Biochemist: The target is a bacterial HEPN domain-containing protein: MTLASDLLAQAQHLAGREPRRPRQASLRRAVSTAYYALFHLLIREGSQRLVRAPAMQKIIARVFTHTEMSKASRSFSGGTLPQKFVGIIGSQPLPLALRNVANAFVELQQARHEADYNVAKSFSRAEVQSLIDQAEQAFQDWQSVRKTTAGRLYLACLLLWERLDKIK

The starting design is a 63-residue minibinder: QEVFENGELKEILIKIAKKIKDKKQLKKLAEAYVEKFAKLTGELSEEEKEEYVKEFLKEIEKN

Modelled complex:
Amino acid sequence: MTLASDLLAQAQHLAGREPRRPRQASLRRAVSTAYYALFHLLIREGSQRLVRAPAMQKIIARVFTHTEMSKASRSFSGGTLPQKFVGIIGSQPLPLALRNVANAFVELQQARHEADYNVAKSFSRAEVQSLIDQAEQAFQDWQSVRKTTAGRLYLACLLLWERLDKIK
Amino acid sequence: QEVFENGELKEILIKIAKKIKDKKQLKKLAEAYVEKFAKLTGELSEEEKEEYVKEFLKEIEKN
């Protein structure tokens, strides 16, 4: 079991921890845990696949940032990429599964920020379950695209978005 | 270093590079790749950075 899948299972547990009257602490933690599940899934995929040396894999895992991953994911969630990537991926538009993963990252990151810092927001169980369902779907969708050129490009962009975005 | 050559990152960057016609932009891509490596491995001298940029550009021509 990977850390990512373990976190996803923990998010599900937290969302259902109090069957009749969910506590905000449990619901908010479930949201942030679901985000970190997807965050760690993508970092593990990037660190294990972008470089091969074990020492470098450990180092690269610590270089991914929430901000760059969000910027790359916003671009990929739109379904069409800047012209410099057209033709590299072989098909247009991006596979729906990859767009779903990117969109899930953006939405979960926004929800996690609200859960961690917006004390005035009240989460419903239905809202939290919808976010967890989206994370679960993203795990499945990622498996279907992880070996495609578009998926490999996404991992590279998660690491290097600001540099790659500047190339014309 | 061999760590650049053994992963999917280099392969993807070469594919991007082959679509770039502007040599100035191509050099910027190679520099971005090398600067990210420097961040990952600590400090590289300016001479080491230039050597890795030349190696990356050679790989593009080879493929």
């Amino acid at each position: 079991m990977t850390l990512a899948s373990d976190l996803l299972a923990q998010a599900q547990h937290l969302a259902g921890r109090e069957p009749r009257r969910p506590r905000q602490a449990s619901l908010r933690r479930a949201v942030s845990t679901a985000y970190y599940a997807l965050f760690h899934l993508l970092i593990r995929e990037g660190s294990q696949r972008l470089v091969r040396a074990p020492a470098m894999q450990k180092i690269i895992a610590r270089v991914f940032t929430h901000t760059e991953m969000s910027k790359a994911s916003r671009s990929f969630s739109g379904g069409t990429l800047p012209q410099k990537f057209v033709g590299i991926i072989g098909s247009q538009p991006l596979p729906l599964a990859l767009r779903n993963v990117a969109n899930a990252f953006v939405e979960l990151q926004q929800a996690r920020h609200e859960a961690d810092y917006n004390v005035a927001k009240s989460f419903s169980r239905a809202e939290v379950q919808s976010l967890i369902d989206q994370a679960e779907q993203a795990f499945q969708d990622w498996q279907s695209v992880r070996k495609t050129t578009a998926g490999r490009l996404y991992l590279a962009c998660l690491l290097l978005w600001e540099r790659l975005d500047k190339i014309k | 270093q061999e760590v650049f050559e053994n992963g999917e990152l280099k392969e993807i960057l070469i594919k991007i590079a082959k679509k770039i016609k502007d040599k100035k932009q191509l050099k910027k891509l190679a520099e971005a790749y090398v600067e990210k490596f420097a961040k990952l491995t600590g400090e590289l001298s300016e001479e080491e950075k230039e050597e890795y940029v030349k190696e990356f550009l050679k790989e593009i021509e080879k493929n």

How does it sit?

Structural biologist: All structures and outcomes here are computed predictions, with nothing measured at the bench. On the binder's first helix, Glu8 forms salt bridges with target Arg49 and Arg152, while Leu9, Ile12, Leu13 and Ile16 cover a greasy patch including target Leu50, Leu153, Ala156 and Leu160. The second helix runs from target Ile167 and Arg163 to Met56 and Val63.

Biochemist: What do N6D, E11K and L13K do together?

Structural biologist: Predicted affinity is lower, and the pose is uncertain. In the parent, our best design so far, Glu11 pairs with target Arg152 and Leu13 touches target Leu160. Lysines could bring repulsion and a buried charge, but neither is separated from N6D.

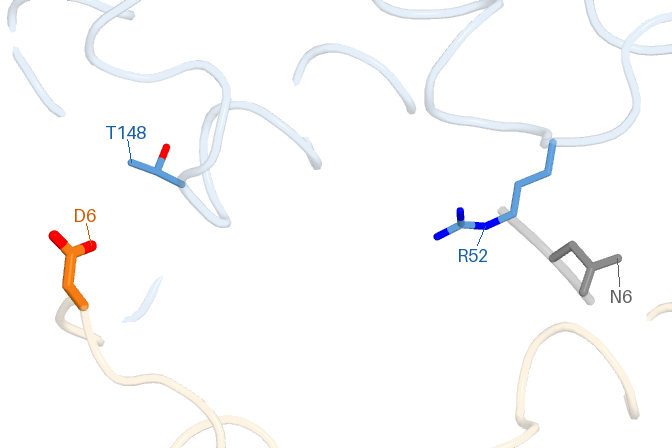
N6D near target Arg52 and Thr148, with the mutant overlaid on the parent's pose (old side chain gray, new orange, target blue). Dashes in these pictures mark polar contacts in a single prediction; a bond that most other predictions lack is treated as absent in the text.

Biochemist: And E8A, L9W and L40Q?

Structural biologist: They are computed to be unfavorable, with no reliable placement. Alanine cannot keep Glu8's salt bridges, tryptophan may crowd target Leu50, and glutamine is polar where Leu40 met target Ile59 and Val63. Any could contribute.

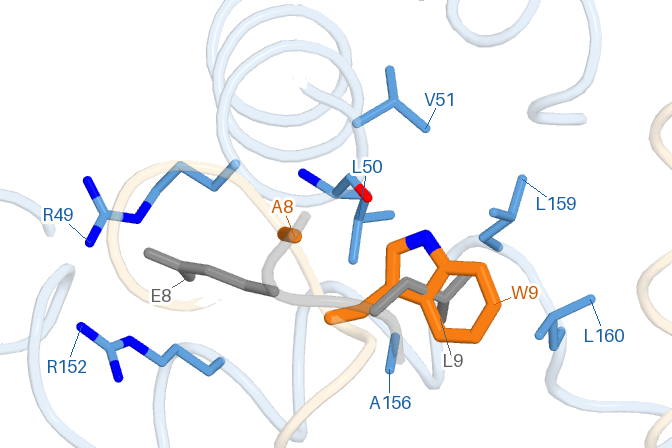
L9W and E8A beside target Arg49, Leu50, Arg152 and Ala156.

Biochemist: What about L9M alone?

Structural biologist: Predicted affinity is much higher, making this the parent. Methionine keeps leucine's contacts with target Leu50 and Ala156, adds Arg49 and Leu155, and moves its backbone hydrogen bond from target Leu50 to Arg49. Binder Asn6 also settles against that stretch. A flexible, unbranched chain probably fits this pocket better.

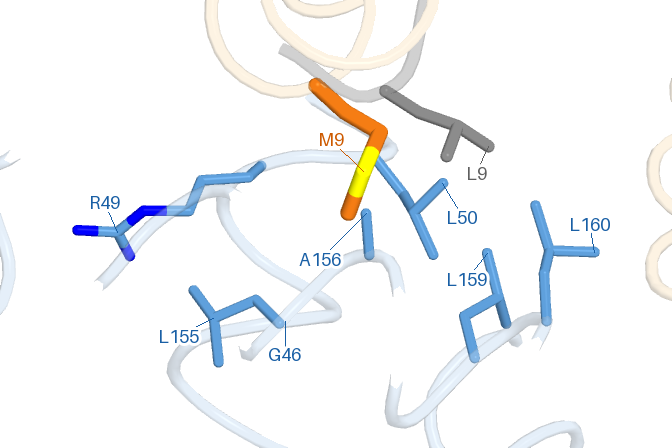
L9M among target Arg49, Leu50, Leu155 and Ala156.

Biochemist: Suppose we combine M9L, K19N and L40A.

Structural biologist: That lowers predicted affinity. Binder Asn19 touches target Lys84, and Ala40 loses target Val63 while bonding to Arg62 through the backbone. Leu9 gives up target Arg49 and Leu155, making that reversal a likely contributor.

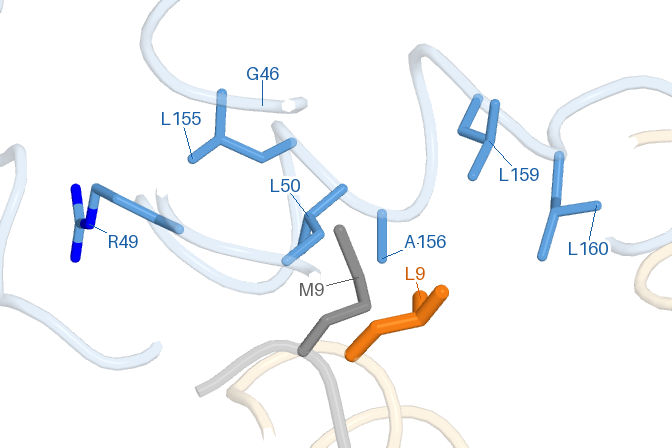
M9L with target Arg49, Leu50, Leu155 and Ala156.

Biochemist: How about E5D, N6Y and E8W?

Structural biologist: The set is computed to be strongly unfavorable. Trp8 reaches target Arg152 and Leu155 but forfeits the Arg49 salt bridge. Asp5 and Tyr6 lose hydrogen bonds to target Arg52 and Gln48, respectively. Aromatic bulk seems a poor replacement for these polar links.

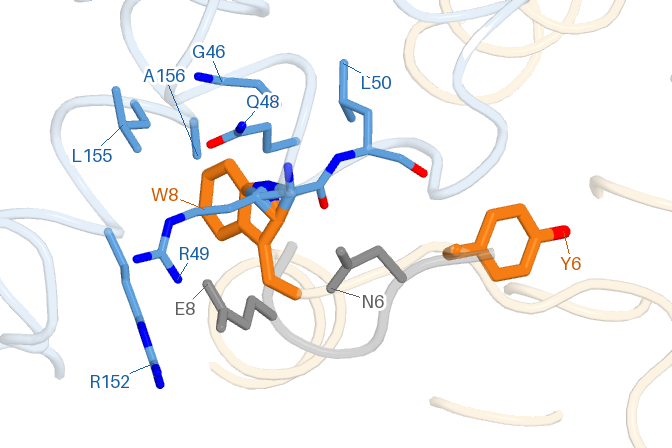
E8W and N6Y near target Gln48, Arg49, Leu50 and Arg152.

Biochemist: What does L29M do?

Structural biologist: Predicted affinity is far lower. Both side chains lie against target Arg163 and Leu164. Binder Glu11 loses its salt bridge to target Arg152, but the local contacts don't explain the drop.

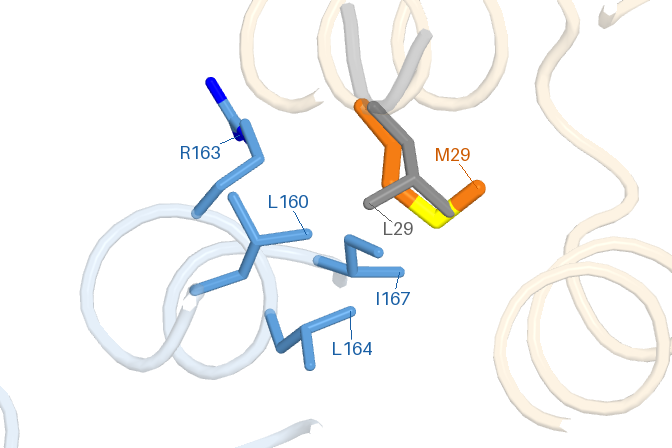
L29M beside target Leu160, Arg163, Leu164 and Ile167.

Biochemist: And E5Q with E11W?

Structural biologist: The pair is computed to be unfavorable. Gln5 keeps its backbone bond to target Arg52 and adds contact with Val51. Trp11 rests on target Thr149 and Arg152, which may not repay the salt bridge it replaces.

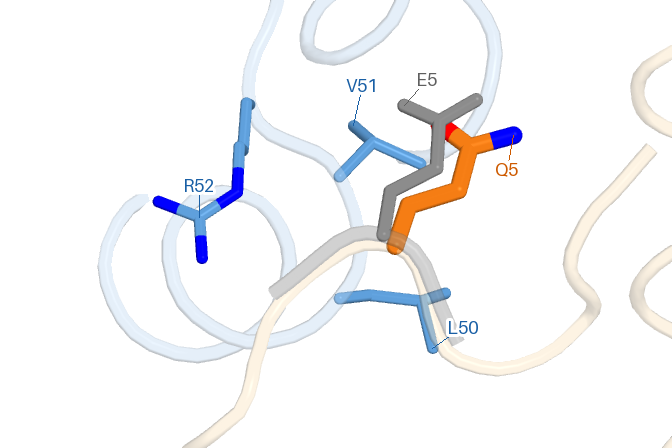
E5Q beside target Leu50, Val51 and Arg52.

Biochemist: What happens with N6G and K36M?

Structural biologist: Predicted affinity is much lower, and no dependable pose emerges. Lys36 bonded to the backbone of target Val63 and Leu159 and paired with Glu68, which methionine's side chain cannot do. Glycine also removes Asn6's bond to target Gln48, so either could matter.

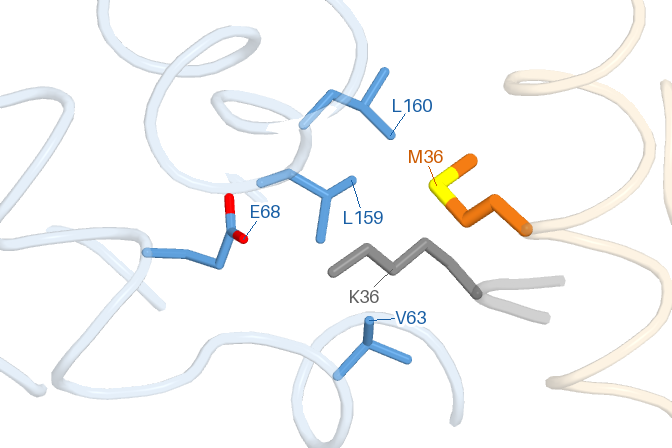
K36M among target Val63, Glu68, Leu159 and Leu160.

Biochemist: And Q1E with L40G?

Structural biologist: Predicted affinity is higher, so both enter the parent. Neither binder Gln1 nor Glu1 holds a steady contact, and Gly40 only grazes target Ile59 and Val63, where leucine packed. The contacts don't account for the gain.

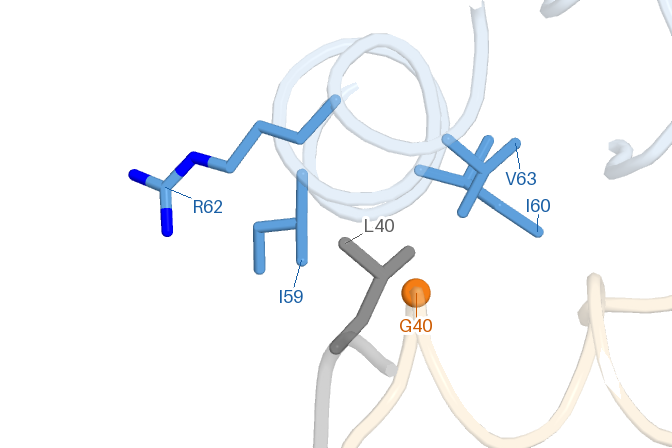
L40G near target Ile59, Ile60, Arg62 and Val63.

Biochemist: What about G7S?

Structural biologist: Predicted affinity is essentially unchanged, and the parent stays. Gly7 only brushed target Arg52, whereas serine bonds to the backbone of target Arg49. However, binder Phe4 and Asn6 lose bonds to target Arg52 and Gln48, suggesting an even trade.

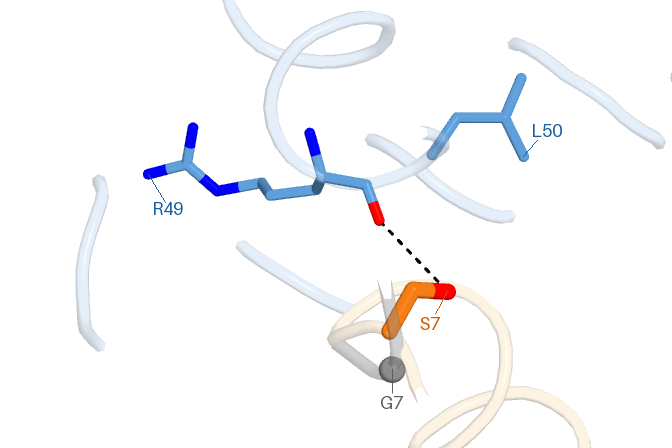
G7S beside target Arg49 and Leu50.

Biochemist: How does E8Y fare?

Structural biologist: It is computed to be highly unfavorable. Tyrosine lies against target Arg49 and Arg152 but cannot form glutamate's salt bridge to Arg49, and binder Asn6 loses hydrogen bonds too. This lone mutation suggests that the arginines want a negative partner.

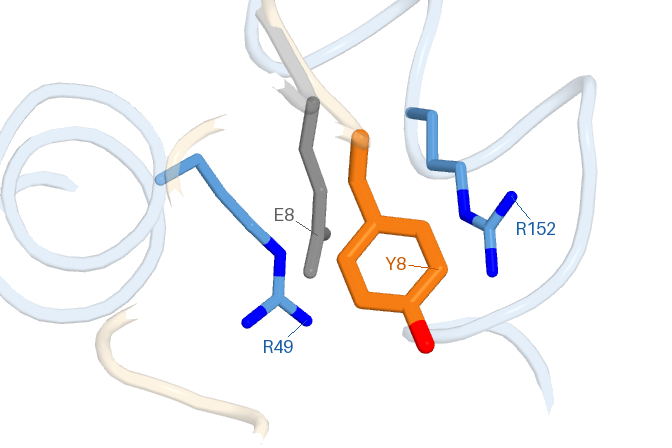
E8Y with target Arg49 and Arg152.

Biochemist: And I12L?

Structural biologist: Predicted affinity ends up far lower. Both isomers touch target Arg152 and Leu153, but binder Phe4 and Asn6 lose hydrogen bonds while polar contacts form elsewhere. Moving the side chain's branch may shift how the helix sits.

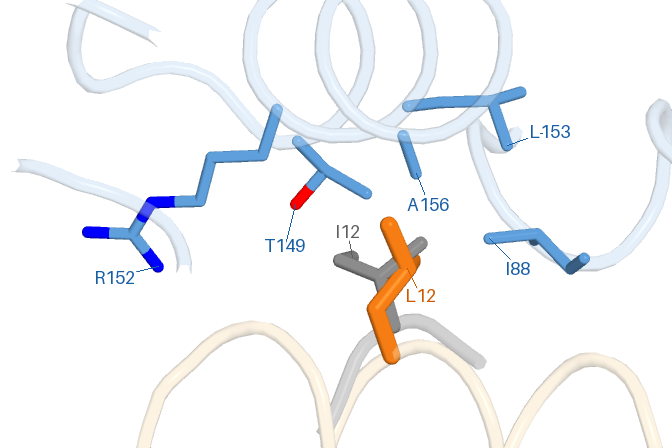
I12L among target Ile88, Arg152, Leu153 and Ala156.

Biochemist: What of F4V, N6D and M9Q?

Structural biologist: Together they are computed to be very unfavorable, leaving the pose in doubt. Glutamine would put a polar amide in Met9's largely hydrophobic pocket. Phe4's contact with target Met56 and Asn6's bond to target Gln48 are also at stake, so no single cause stands out.

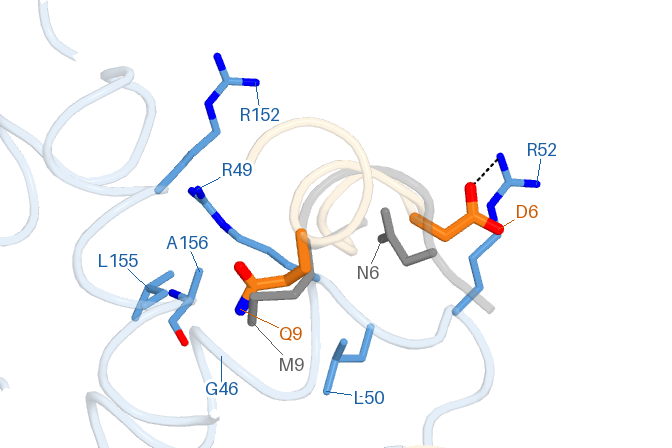
M9Q and N6D near target Arg49, Leu50, Arg52 and Leu155.

Biochemist: And E5V with Y33F?

Structural biologist: Predicted affinity is lower. Binder position 5 makes little contact either way. Phe33 keeps target Leu160 but swaps Leu50 for Leu159, while binder Met9 loses target Leu155, Leu159 and its Arg49 backbone bond. That looser anchoring may be the cost.

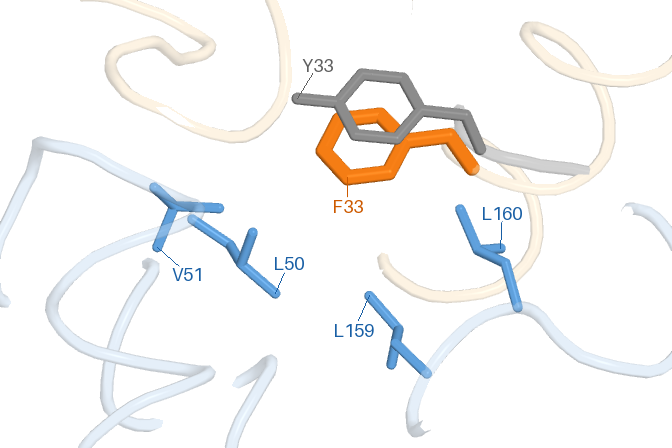
Y33F beside target Leu50, Val51, Leu159 and Leu160.

Biochemist: What about E8K, M9L and K15A?

Structural biologist: Much lower affinity is predicted, without a trustworthy pose. Alanine removes Lys15's charge near target Arg152, along with its contact with Ile88. Lys8 would face target Arg49 with a like charge, and Leu9 undoes the methionine gain, both plausible penalties.

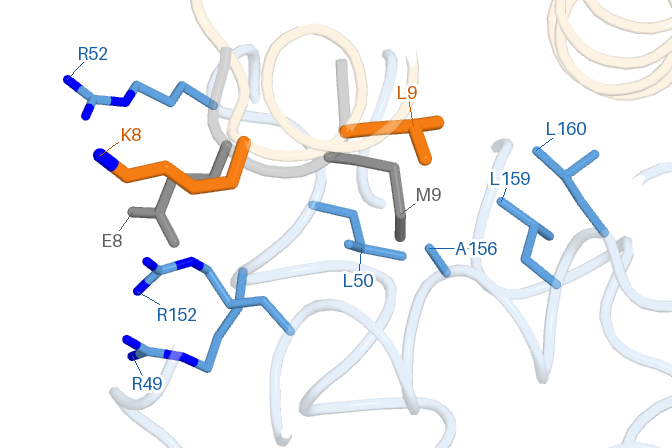
M9L and E8K near target Arg49, Leu50, Arg152 and Ala156.

Biochemist: How do E1S, G7S and Q25E fare?

Structural biologist: They are computed to be favorable and are carried forward. Ser1 has no steady contact, and Ser7 makes the same trade as before. Glu25 turns glutamine's hydrogen bond with target Arg163 into a salt bridge, a plausible source of the gain, though it is never tested alone.

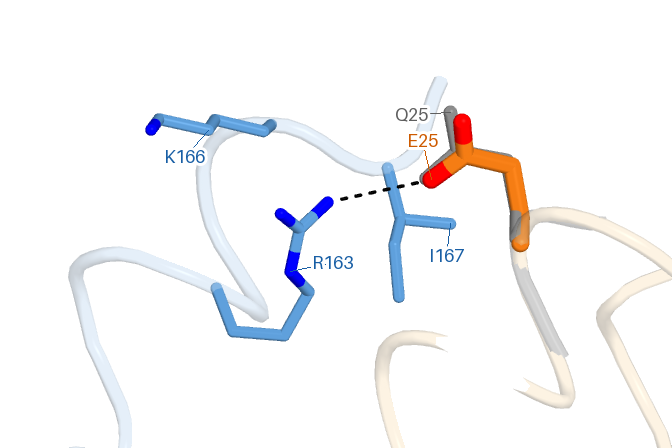
Q25E beside target Arg163, Lys166 and Ile167.

Biochemist: And I12L on this parent?

Structural biologist: Again predicted affinity is far lower. Leucine keeps target Leu153 and adds Arg152, but binder Ile16 loses target Leu153 and binder Leu29 loses target Leu164. As before, the change in shape seems to unsettle other contacts.

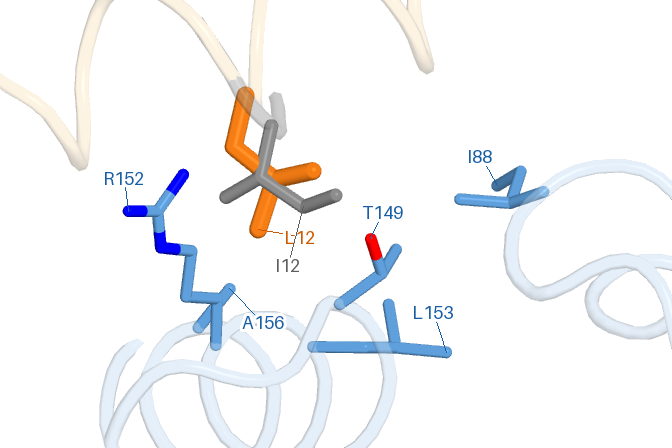
I12L with target Ile88, Thr149, Arg152 and Leu153.

Biochemist: Which design is best overall?

Structural biologist: The one carrying Q1S, G7S, L9M, Q25E and L40G: SEVFENSEMKEILIKIAKKIKDKKELKKLAEAYVEKFAKGTGELSEEEKEEYVKEFLKEIEKN

Its interface is confidently modelled, and its predicted affinity is far higher than the starting design's.

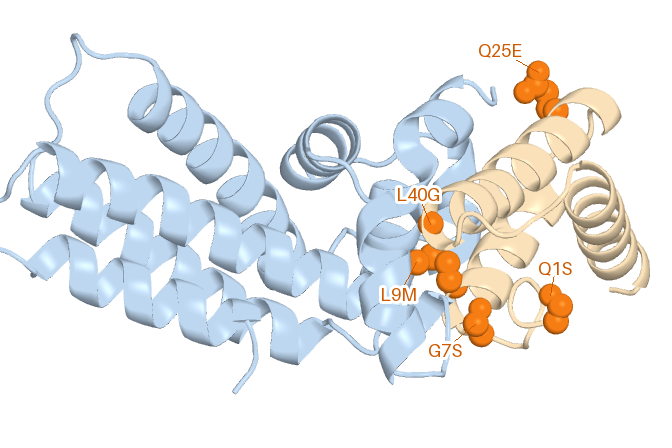
The final complex, with the target pale blue, the binder pale orange and side chains that differ from the start as orange spheres.

Biochemist: So what does this target want from a binder?

Structural biologist: The predictions favor a closely fitted hydrophobic core edged with complementary charges. In the binder, that means flexible Met9 between target Leu50, Leu155 and Ala156, beta-branched Ile12 on target Leu153, and Leu29 against target Leu164, supported by Leu13, Ile16 and Tyr33. Around them, Glu8 pairs with target Arg49. Glu25 facing target Arg163 and Lys36 facing target Glu68 also look useful, though that evidence comes from combined mutations. Binder position 40 can do without a large side chain.

The predictions argue against replacing Glu8 with an aromatic and, less directly, against positive charges facing the target's arginines. Even conservative swaps such as I12L and L29M are computed to be costly, so matching hydrophobicity without matching shape appears not to be enough.